Designing a nanobody against a DUF4325 domain-containing protein from Anaerostipes hadrus

Target sequence: MMIQLKSFTKDAASRTKGLQLKTKLEHAIKEERNISVDFDGIDKFASPFFNNSFSALGIQYGFGTIEKIELLNISDNGKLVFDSSIENAKFLTMVKKSPLPL

Starting nanobody, numbered sequentially along the chain like the target: QVKLEESGGGLVQAGGSLRLSCAASERISSASLVAWFRQAPGAEREFVAVITWLGGRTYYADSVKGRFTISRDNAKVTVYLQMNNLKREDTAVYFCAVLGWESAGIRPEDFGYWGQGTQVTVSS

Folding the sequences together gives this model.
């Protein structure tokens, strides 16, 4: 299944558009499909978009599931913002679940 | 397969300092966390510190806060643990571990790659 971002958003920068992508991705994850997201035509990136899409799903379904999603035509800057969002989500999950001495 | 190699351990007097290194054999995934754990004889592995590979965000166990500093050098693919004001209770084997994309969860027991460990012994 391929999701073209330009079909519903001009950028990858807002929480609202991130939540729209989250809904599409979650549907595909539950159907156990191979997923690609196409960033062609997308030049603006900010963490709220990724925080409320890929990273939220990583917390819910595991980051191994998110790793399997292919990112097509993403710029170097876009990939950096994506990776930073995932990294931060992993960090917050780890700190929240940090083992405490009994 | 990432291989991790800890170094810099040894015998040190209480109040002394050591710097541990954790070198990776190949590039660490850019969305990775690198942590130090330690294990004293007869105990379970204990979390010490973690750093985010890209962002450099850090978090410390309360027992080492203010005395230990985790850092990384992305170009050398190496993570460091600067240990100051060492105490006898810091005596342990120290392990570095990497949480990459392979984990289904982000608990310490879900870390996918571990080094073999380096011994730190603090004498009085």
């Amino acid at each position: 299944m391929m999701i073209q971002l330009k079909s519903f958003t001009k950028d990858a920068a807002s929480r609202t558009k991130g939540l729209q992508l989250k809904t599409k991705l979650e549907h595909a994850i539950k159907e156990e499909r191979n997923i690609s997201v196409d960033f062609d035509g997308i030049d603006k990136f900010a963490s709220p978009f990724f925080n409320n899409s890929f990273s939220a799903l990583g917390i819910q379904y595991g980051f191994g599931t998110i790793e399997k999603i292919e990112l097509l035509n993403i710029s170097d800057n876009g990939k950096l913002v994506f990776d930073s969002s995932i990294e931060n989500a992993k960090f917050l999950t780890m700190v929240k679940k940090s083992p405490l001495p009994l | 397969q990432v291989k991790l190699e800890e170094s810099g351990g040894g015998l040190v007097q209480a109040g002394g300092s050591l710097r541990l290194s954790c070198a990776a054999s190949e590039r660490i995934s850019s969305a990775s966390l690198v942590a130090w754990f330690r294990q004293a004889p007869g105990a379970e592995r204990e979390f010490v510190a973690v750093i985010t590979w890209l962002g450099g965000r850090t978090y410390y166990a309360d027992s080492v806060k203010g005395r230990f500093t985790i850092s990384r050098d992305n170009a050398k693919v190496t993570v460091y643990l600067q240990m100051n004001n060492l105490k006898r209770e810091d005596t342990a084997v120290y392990f570095c571990a990497v949480l990459g994309w392979e984990s289904a969860g982000i608990r310490p027991e879900d870390f996918g790659y571990w080094g073999q460990g380096t011994q730190v012994t603090v004498s009085s």

All structures and binding effects here are computed predictions that only experiments could confirm.

The first mutant is L54->F + P108->A. In CDR2, L54 rests against target L80, D83 and E87 and hydrogen-bonds to E87 through its backbone, while P108 in CDR3 has no stable contact. The mutant ranks lower than its parent, the starting nanobody. It has no reliable modelled position on the target, so neither mutation can be singled out.

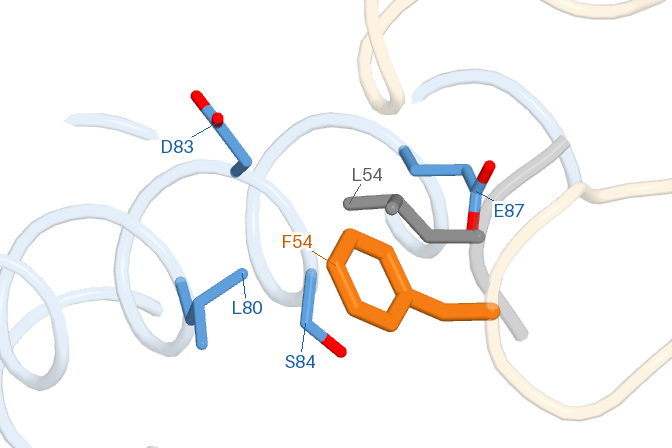
L54->F near target L80, D83, S84 and E87, with the old side chain gray, the new one orange and target residues blue. Throughout, dashed lines are the polar contacts of just the one model drawn; some don't hold up in repeat predictions, and the text doesn't count them.

L54->W + P108->N replaces the same leucine on target L80, D83 and E87, and the same noncontacting proline. The predicted effect is negative. The binding geometry is uncertain; an aromatic ring may be too bulky at position 54, but both mutants also remove P108.

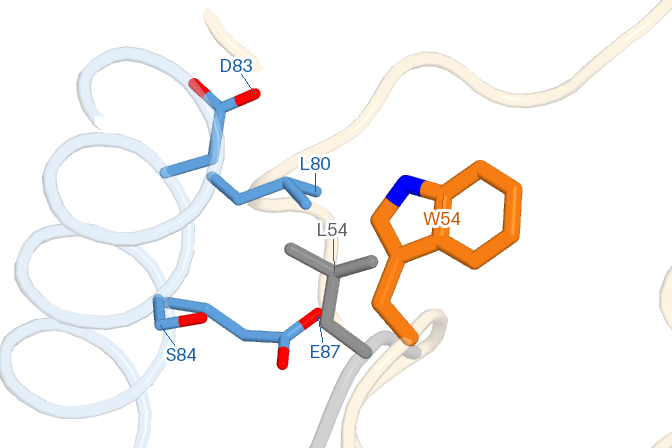
L54->W beside target L80, D83, S84 and E87.

T52->V changes a CDR2 threonine that hydrogen-bonds to target E87 and lies against E87 and F91. This mutation is predicted to impair binding greatly, and no dependable complex emerges. Valine is close to threonine in size but has a methyl in place of the hydroxyl, which suggests that polarity matters beside the glutamate.

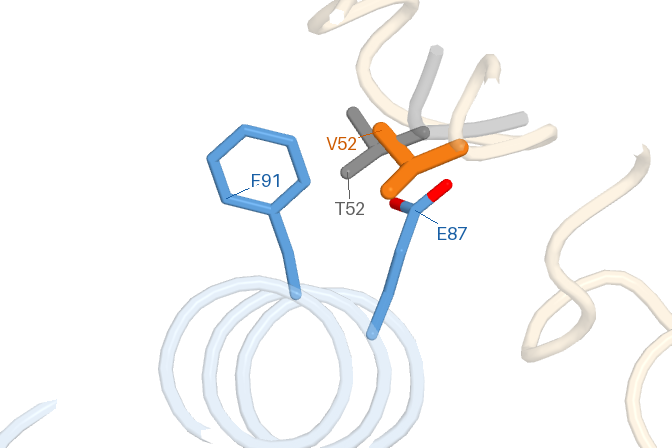
T52->V with target E87 and F91.

L54->A + Y59->W shortens the leucine on target L80, D83 and E87 and enlarges a CDR2 tyrosine that touches target F91 and V95. The mutant ranks lower. Its contacts cannot be assigned with confidence, though alanine would plausibly cover less of the target helix than leucine does.

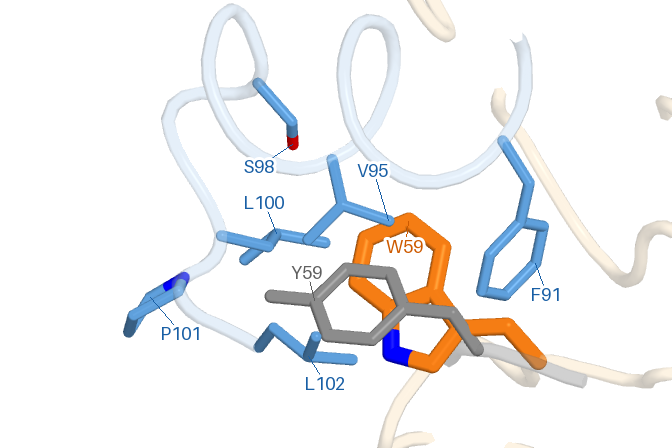
Y59->W among target F91, V95, S98 and L100.

V50->F + L54->K alters two CDR2 residues: V50 touches target M94, and L54 covers target L80, D83 and E87. The predicted effect is strongly negative, and the placement is unreliable. Phenylalanine may crowd the methionine, or lysine may be a poor substitute for leucine's nonpolar surface despite the nearby acids.

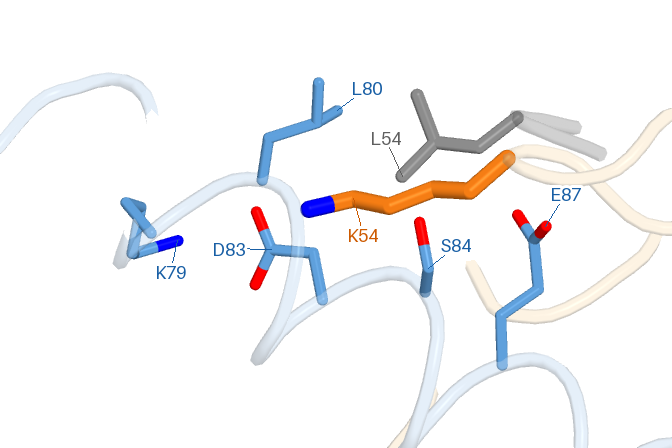
L54->K laid onto the parent's pose, with target K79, L80, D83, S84 and E87.

In A31->P + E102->K, the CDR1 alanine touches target I86 and makes a backbone hydrogen bond to target K90, while the CDR3 glutamate has no lasting contact. The mutant ranks higher and becomes the parent. P31 gives up that bond but lies against target D83, I86 and E87, and K102 grazes target F63 and G64. Proline may add packing and stiffen the loop, although the charge reversal could also contribute.

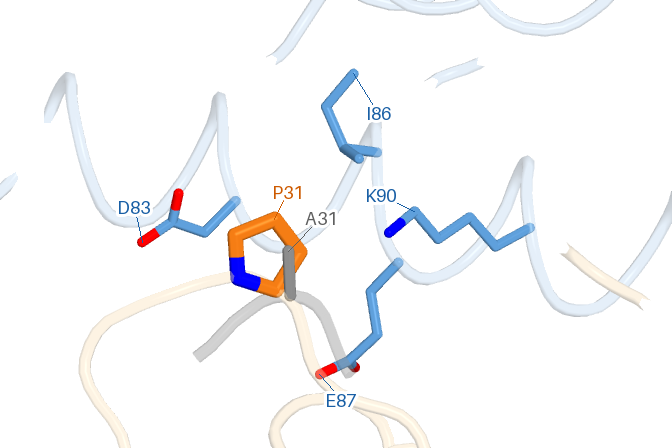
A31->P with target D83, I86, E87 and K90.

Next comes T52->W + L54->M. In this parent, T52 sits against target E87 and F91, and L54 spans target L80, D83, S84 and E87, keeping its backbone bond. The mutant ranks far lower and cannot be placed reliably. Tryptophan is probably too large for the threonine's space, but the methionine's share is unknown.

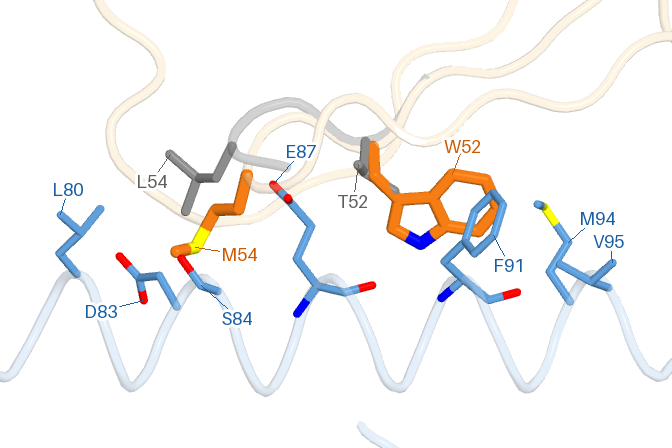
T52->W + L54->M laid onto the parent's pose, with target residues including L80, D83, E87 and F91.

W53->Y + K102->F changes a CDR2 tryptophan whose backbone bonds to target E87, and the lysine that brushes target F63 and G64. The pair is predicted to impair binding severely. With no trustworthy geometry, the contacts do not explain why.

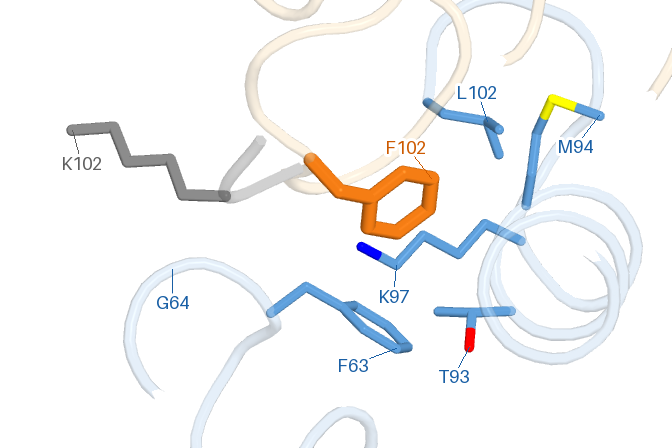
K102->F laid onto the parent's pose, near target F63, G64, T93 and M94.

L33->K + I106->V replaces a CDR1 leucine nestled among target E87, K90, F91 and M94, and a CDR3 isoleucine touching target M94 and P99. The predicted effect is strongly negative, with no convincing bound arrangement. Burying a charge against phenylalanine and methionine, close to another lysine, is likely costly, though the valine may add to the loss.

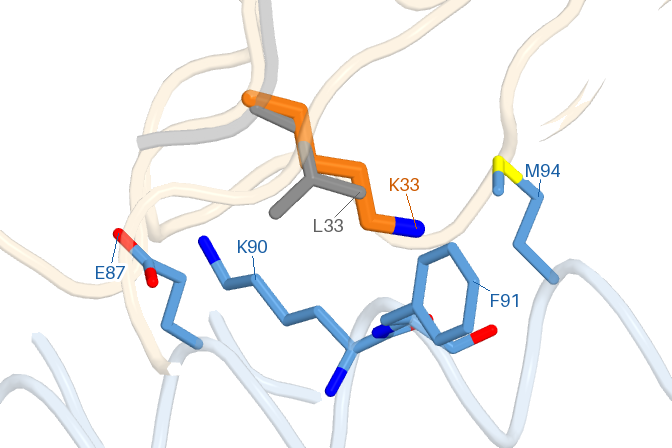
L33->K laid onto the parent's pose, with target E87, K90, F91 and M94.

S29->P + F111->Y involves a CDR1 residue and a CDR3 residue, neither in steady contact with the target in this parent. It is predicted to improve binding, and both mutations are carried forward. The new residues also stay off the target, but binder Y59 gains contact with target M94. An indirect effect on loop shape is possible.

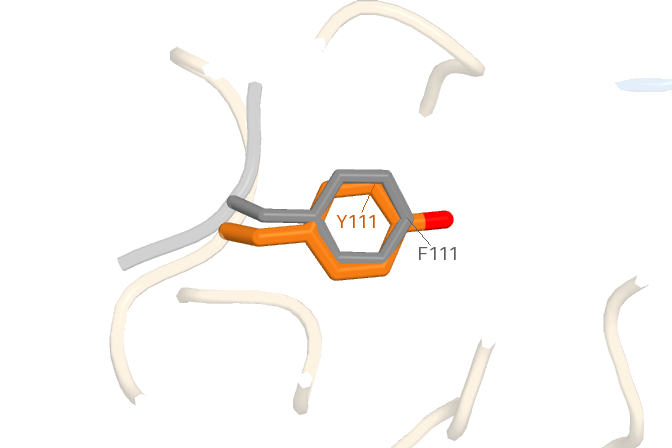
F111->Y, with no target residue close enough to be drawn.

S32->G + T52->R changes a CDR1 serine that just reaches target E87, and the threonine against target E87 and F91. This mutant ranks far lower, and its position on the target is uncertain. Arginine could in principle pair with glutamate, but may not fit here; glycine might also loosen CDR1.

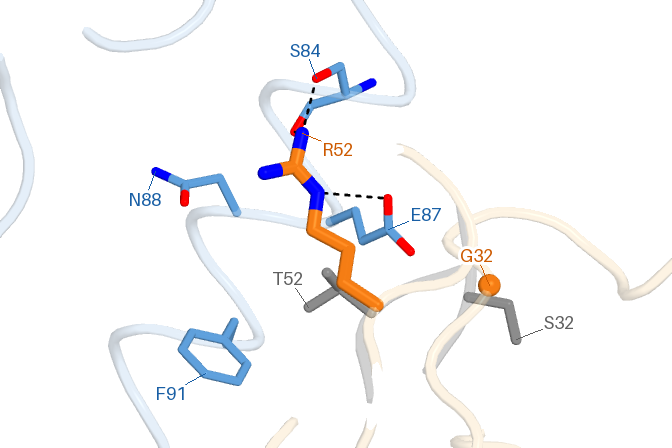
S32->G + T52->R near target S84, E87, N88 and F91.

P31->R removes the proline lying on target D83, I86 and E87. The predicted effect is negative. R31 touches target D83 and I86 and forms salt bridges with E67 and D83, but approaches the target's positive K79. Binder Y59 also loses target M94, and binder W101 loses target F63. Repulsion and lost packing apparently outweigh the new salt bridges.

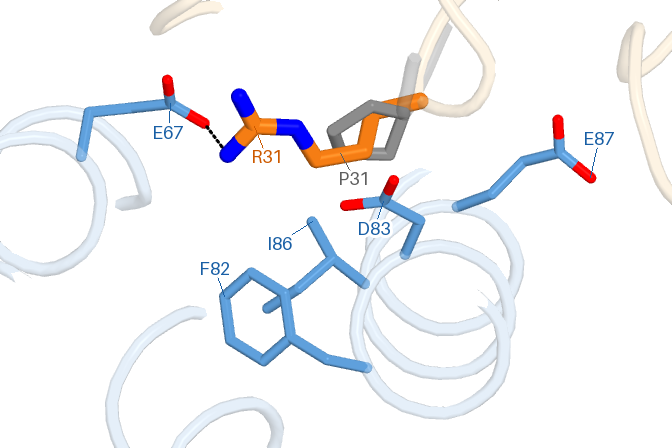
P31->R with target E67, F82, D83, I86 and E87.

P31->R + R57->I replaces that proline again, along with a CDR2 arginine that hydrogen-bonds to target N88 and leans on F91. The mutant ranks far lower. R31 pairs with target D83, touches F82 and I86 and makes a backbone bond to K90, yet remains near K79. Binder I57 keeps the F91 contact without the N88 bond, a likely reason for the larger drop.

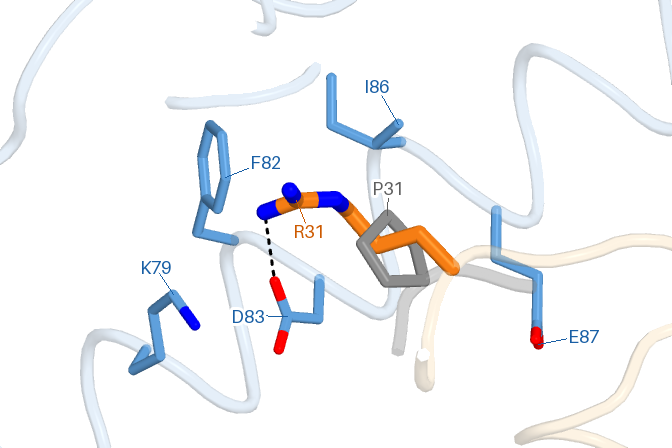
P31->R with target K79, F82, D83, I86 and E87.

In S32->A + L99->R, the serine skims target E87 and the CDR3 leucine rests on target K90. The combination is predicted to impair binding greatly. A32 still skims E87, but R99 has no stable contact, and binder L33 loses target F91. A new backbone bond from binder G100 to K90 does not appear to compensate. Arginine may be unwelcome beside that lysine.

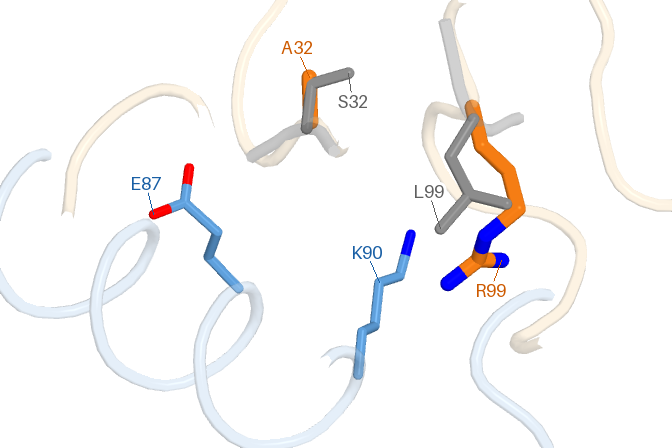
S32->A + L99->R with target E87 and K90.

G100->R adds a side chain to a CDR3 glycine in marginal contact with target K90. The mutant ranks far higher and becomes the parent. The backbones of binder R100 and S103 now hydrogen-bond to K90, and binder K102 forms a backbone-to-backbone bond with target G64. Binder L99 gains target M94 as Y59 loses it. Since the new bonds use the backbone, arginine probably helps by favoring a loop shape that fits the target.

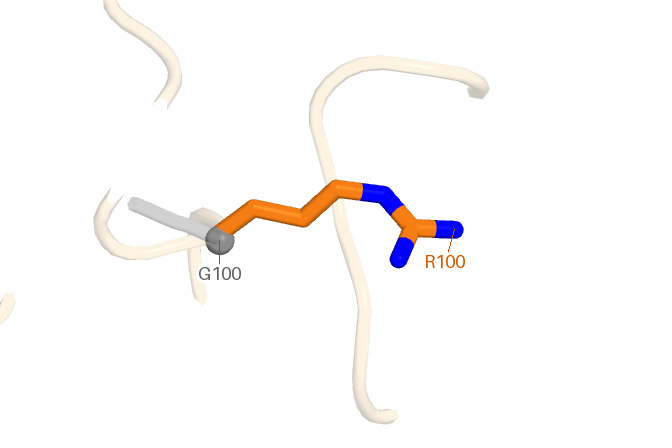
G100->R, with no target residue near enough to be shown.

Y59->F removes the hydroxyl from the ring lying on target F91 and V95. The predicted effect is neutral, and the parent is kept. F59 retains both contacts and also reaches target S98 and L100, so the hydroxyl seems dispensable and the extra contacts of little value.

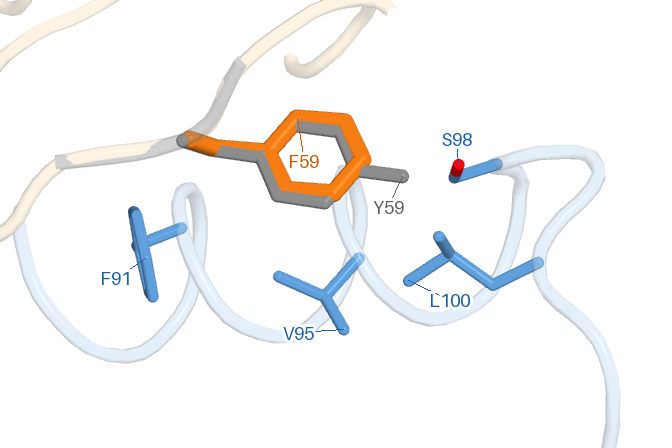
Y59->F with target F91, V95, S98 and L100.

Y59->W instead enlarges the ring on target F91 and V95. It ranks about the same, so tyrosine stays. W59 touches the same residues, suggesting that any of these aromatics will serve. This tolerance also points to the alanine as the cause of the earlier L54->A + Y59->W result, although the parent was different.

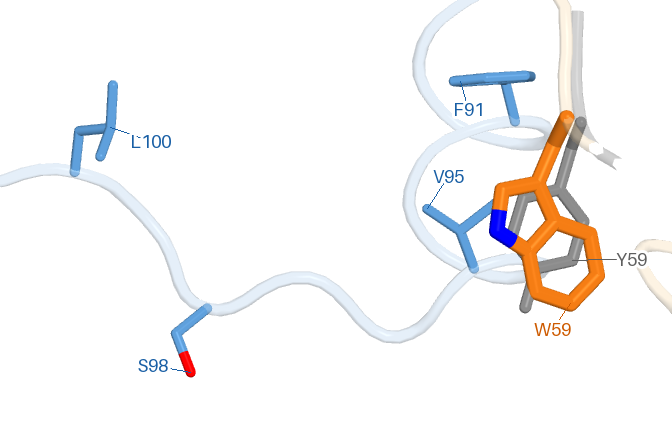
Y59->W with target F91, V95, S98 and L100.

R57->N + K102->P changes the arginine on target N88 and F91, and the lysine whose backbone bonds to target G64. The predicted effect is strongly negative. N57 still touches F91 and P102 touches G64, but both hydrogen bonds disappear. Binder L54, L99 and R100 also lose their links to target S84, M94 and K90, respectively. Asparagine may be too short, and proline, which lacks a backbone NH, may distort CDR3.

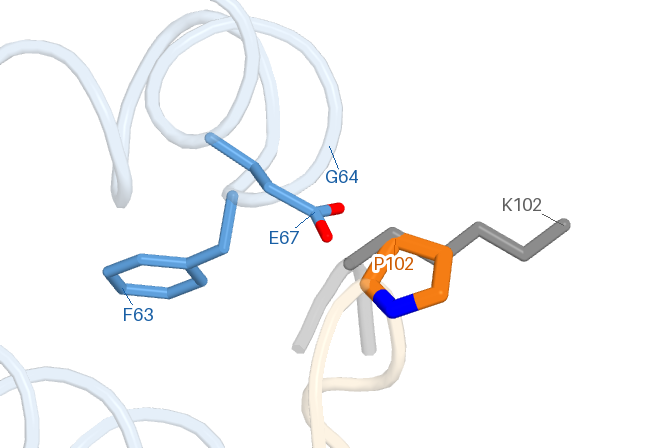
K102->P near target F63, G64 and E67.

S103->G + I106->V changes the CDR3 serine whose backbone bonds to target K90, and an isoleucine with no steady contact in this parent. The mutant ranks lower. Neither new residue holds the target, the bond from binder K102 to target G64 is lost, and binder L54 and W101 lose target S84 and F82, respectively. Glycine may make the loop too flexible, though valine's effect is not isolated.

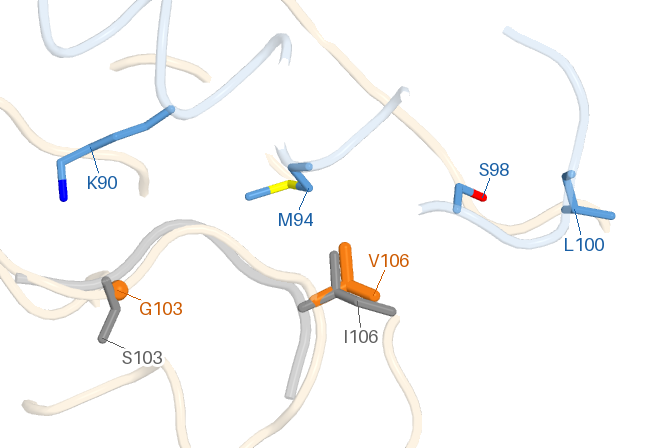
S103->G + I106->V with target K90, M94, S98 and L100.

The best design carries S29->P + A31->P + G100->R + E102->K + F111->Y. It ranks far higher than the starting nanobody, and its interface is predicted with confidence.

Final sequence: QVKLEESGGGLVQAGGSLRLSCAASERIPSPSLVAWFRQAPGAEREFVAVITWLGGRTYYADSVKGRFTISRDNAKVTVYLQMNNLKREDTAVYFCAVLRWKSAGIRPEDYGYWGQGTQVTVSS

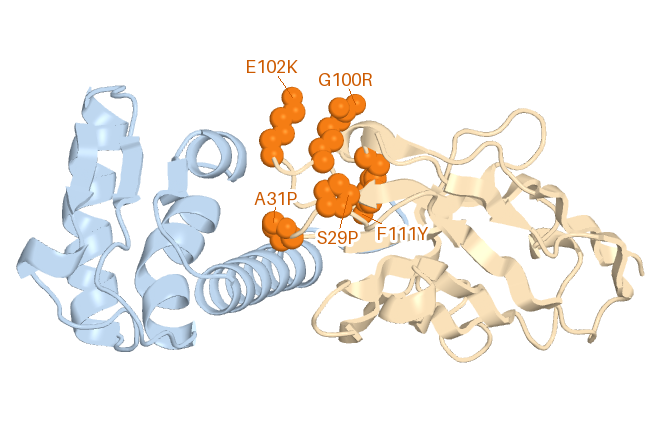
The whole final complex, with the target pale blue, the binder pale orange and side chains that differ from the start as orange spheres.

The predictions favor a binder that covers the target's helical surface from L80 to V95 while offering backbone hydrogen bonds to E87 and K90. Around target E87, they favor a small polar threonine at binder position 52, leucine at 54, and the backbone bonds of residues 53 to 55. Proline at 31 suits target D83, I86 and E87. The nonpolar patch of target F91, M94 and V95 is matched by binder L33, V50 and an aromatic ring at 59, while binder R57 reaches target N88.

In CDR3, the predictions favor leucine at 99 and arginine at 100, in a loop whose backbone bonds to target K90 and G64. That loop lays W101 against target F63, I66, E67, F82 and I86, and A104 against target F63, K90 and T93.

On the binder, the predictions disfavor valine at 52 and arginine at 31. Less certainly, because the mutations came in pairs, they argue against bulky residues at 50 or 52, positive charge at 33 or 99, replacing W53 or L54, shortening R57, and proline at 102 or glycine at 103.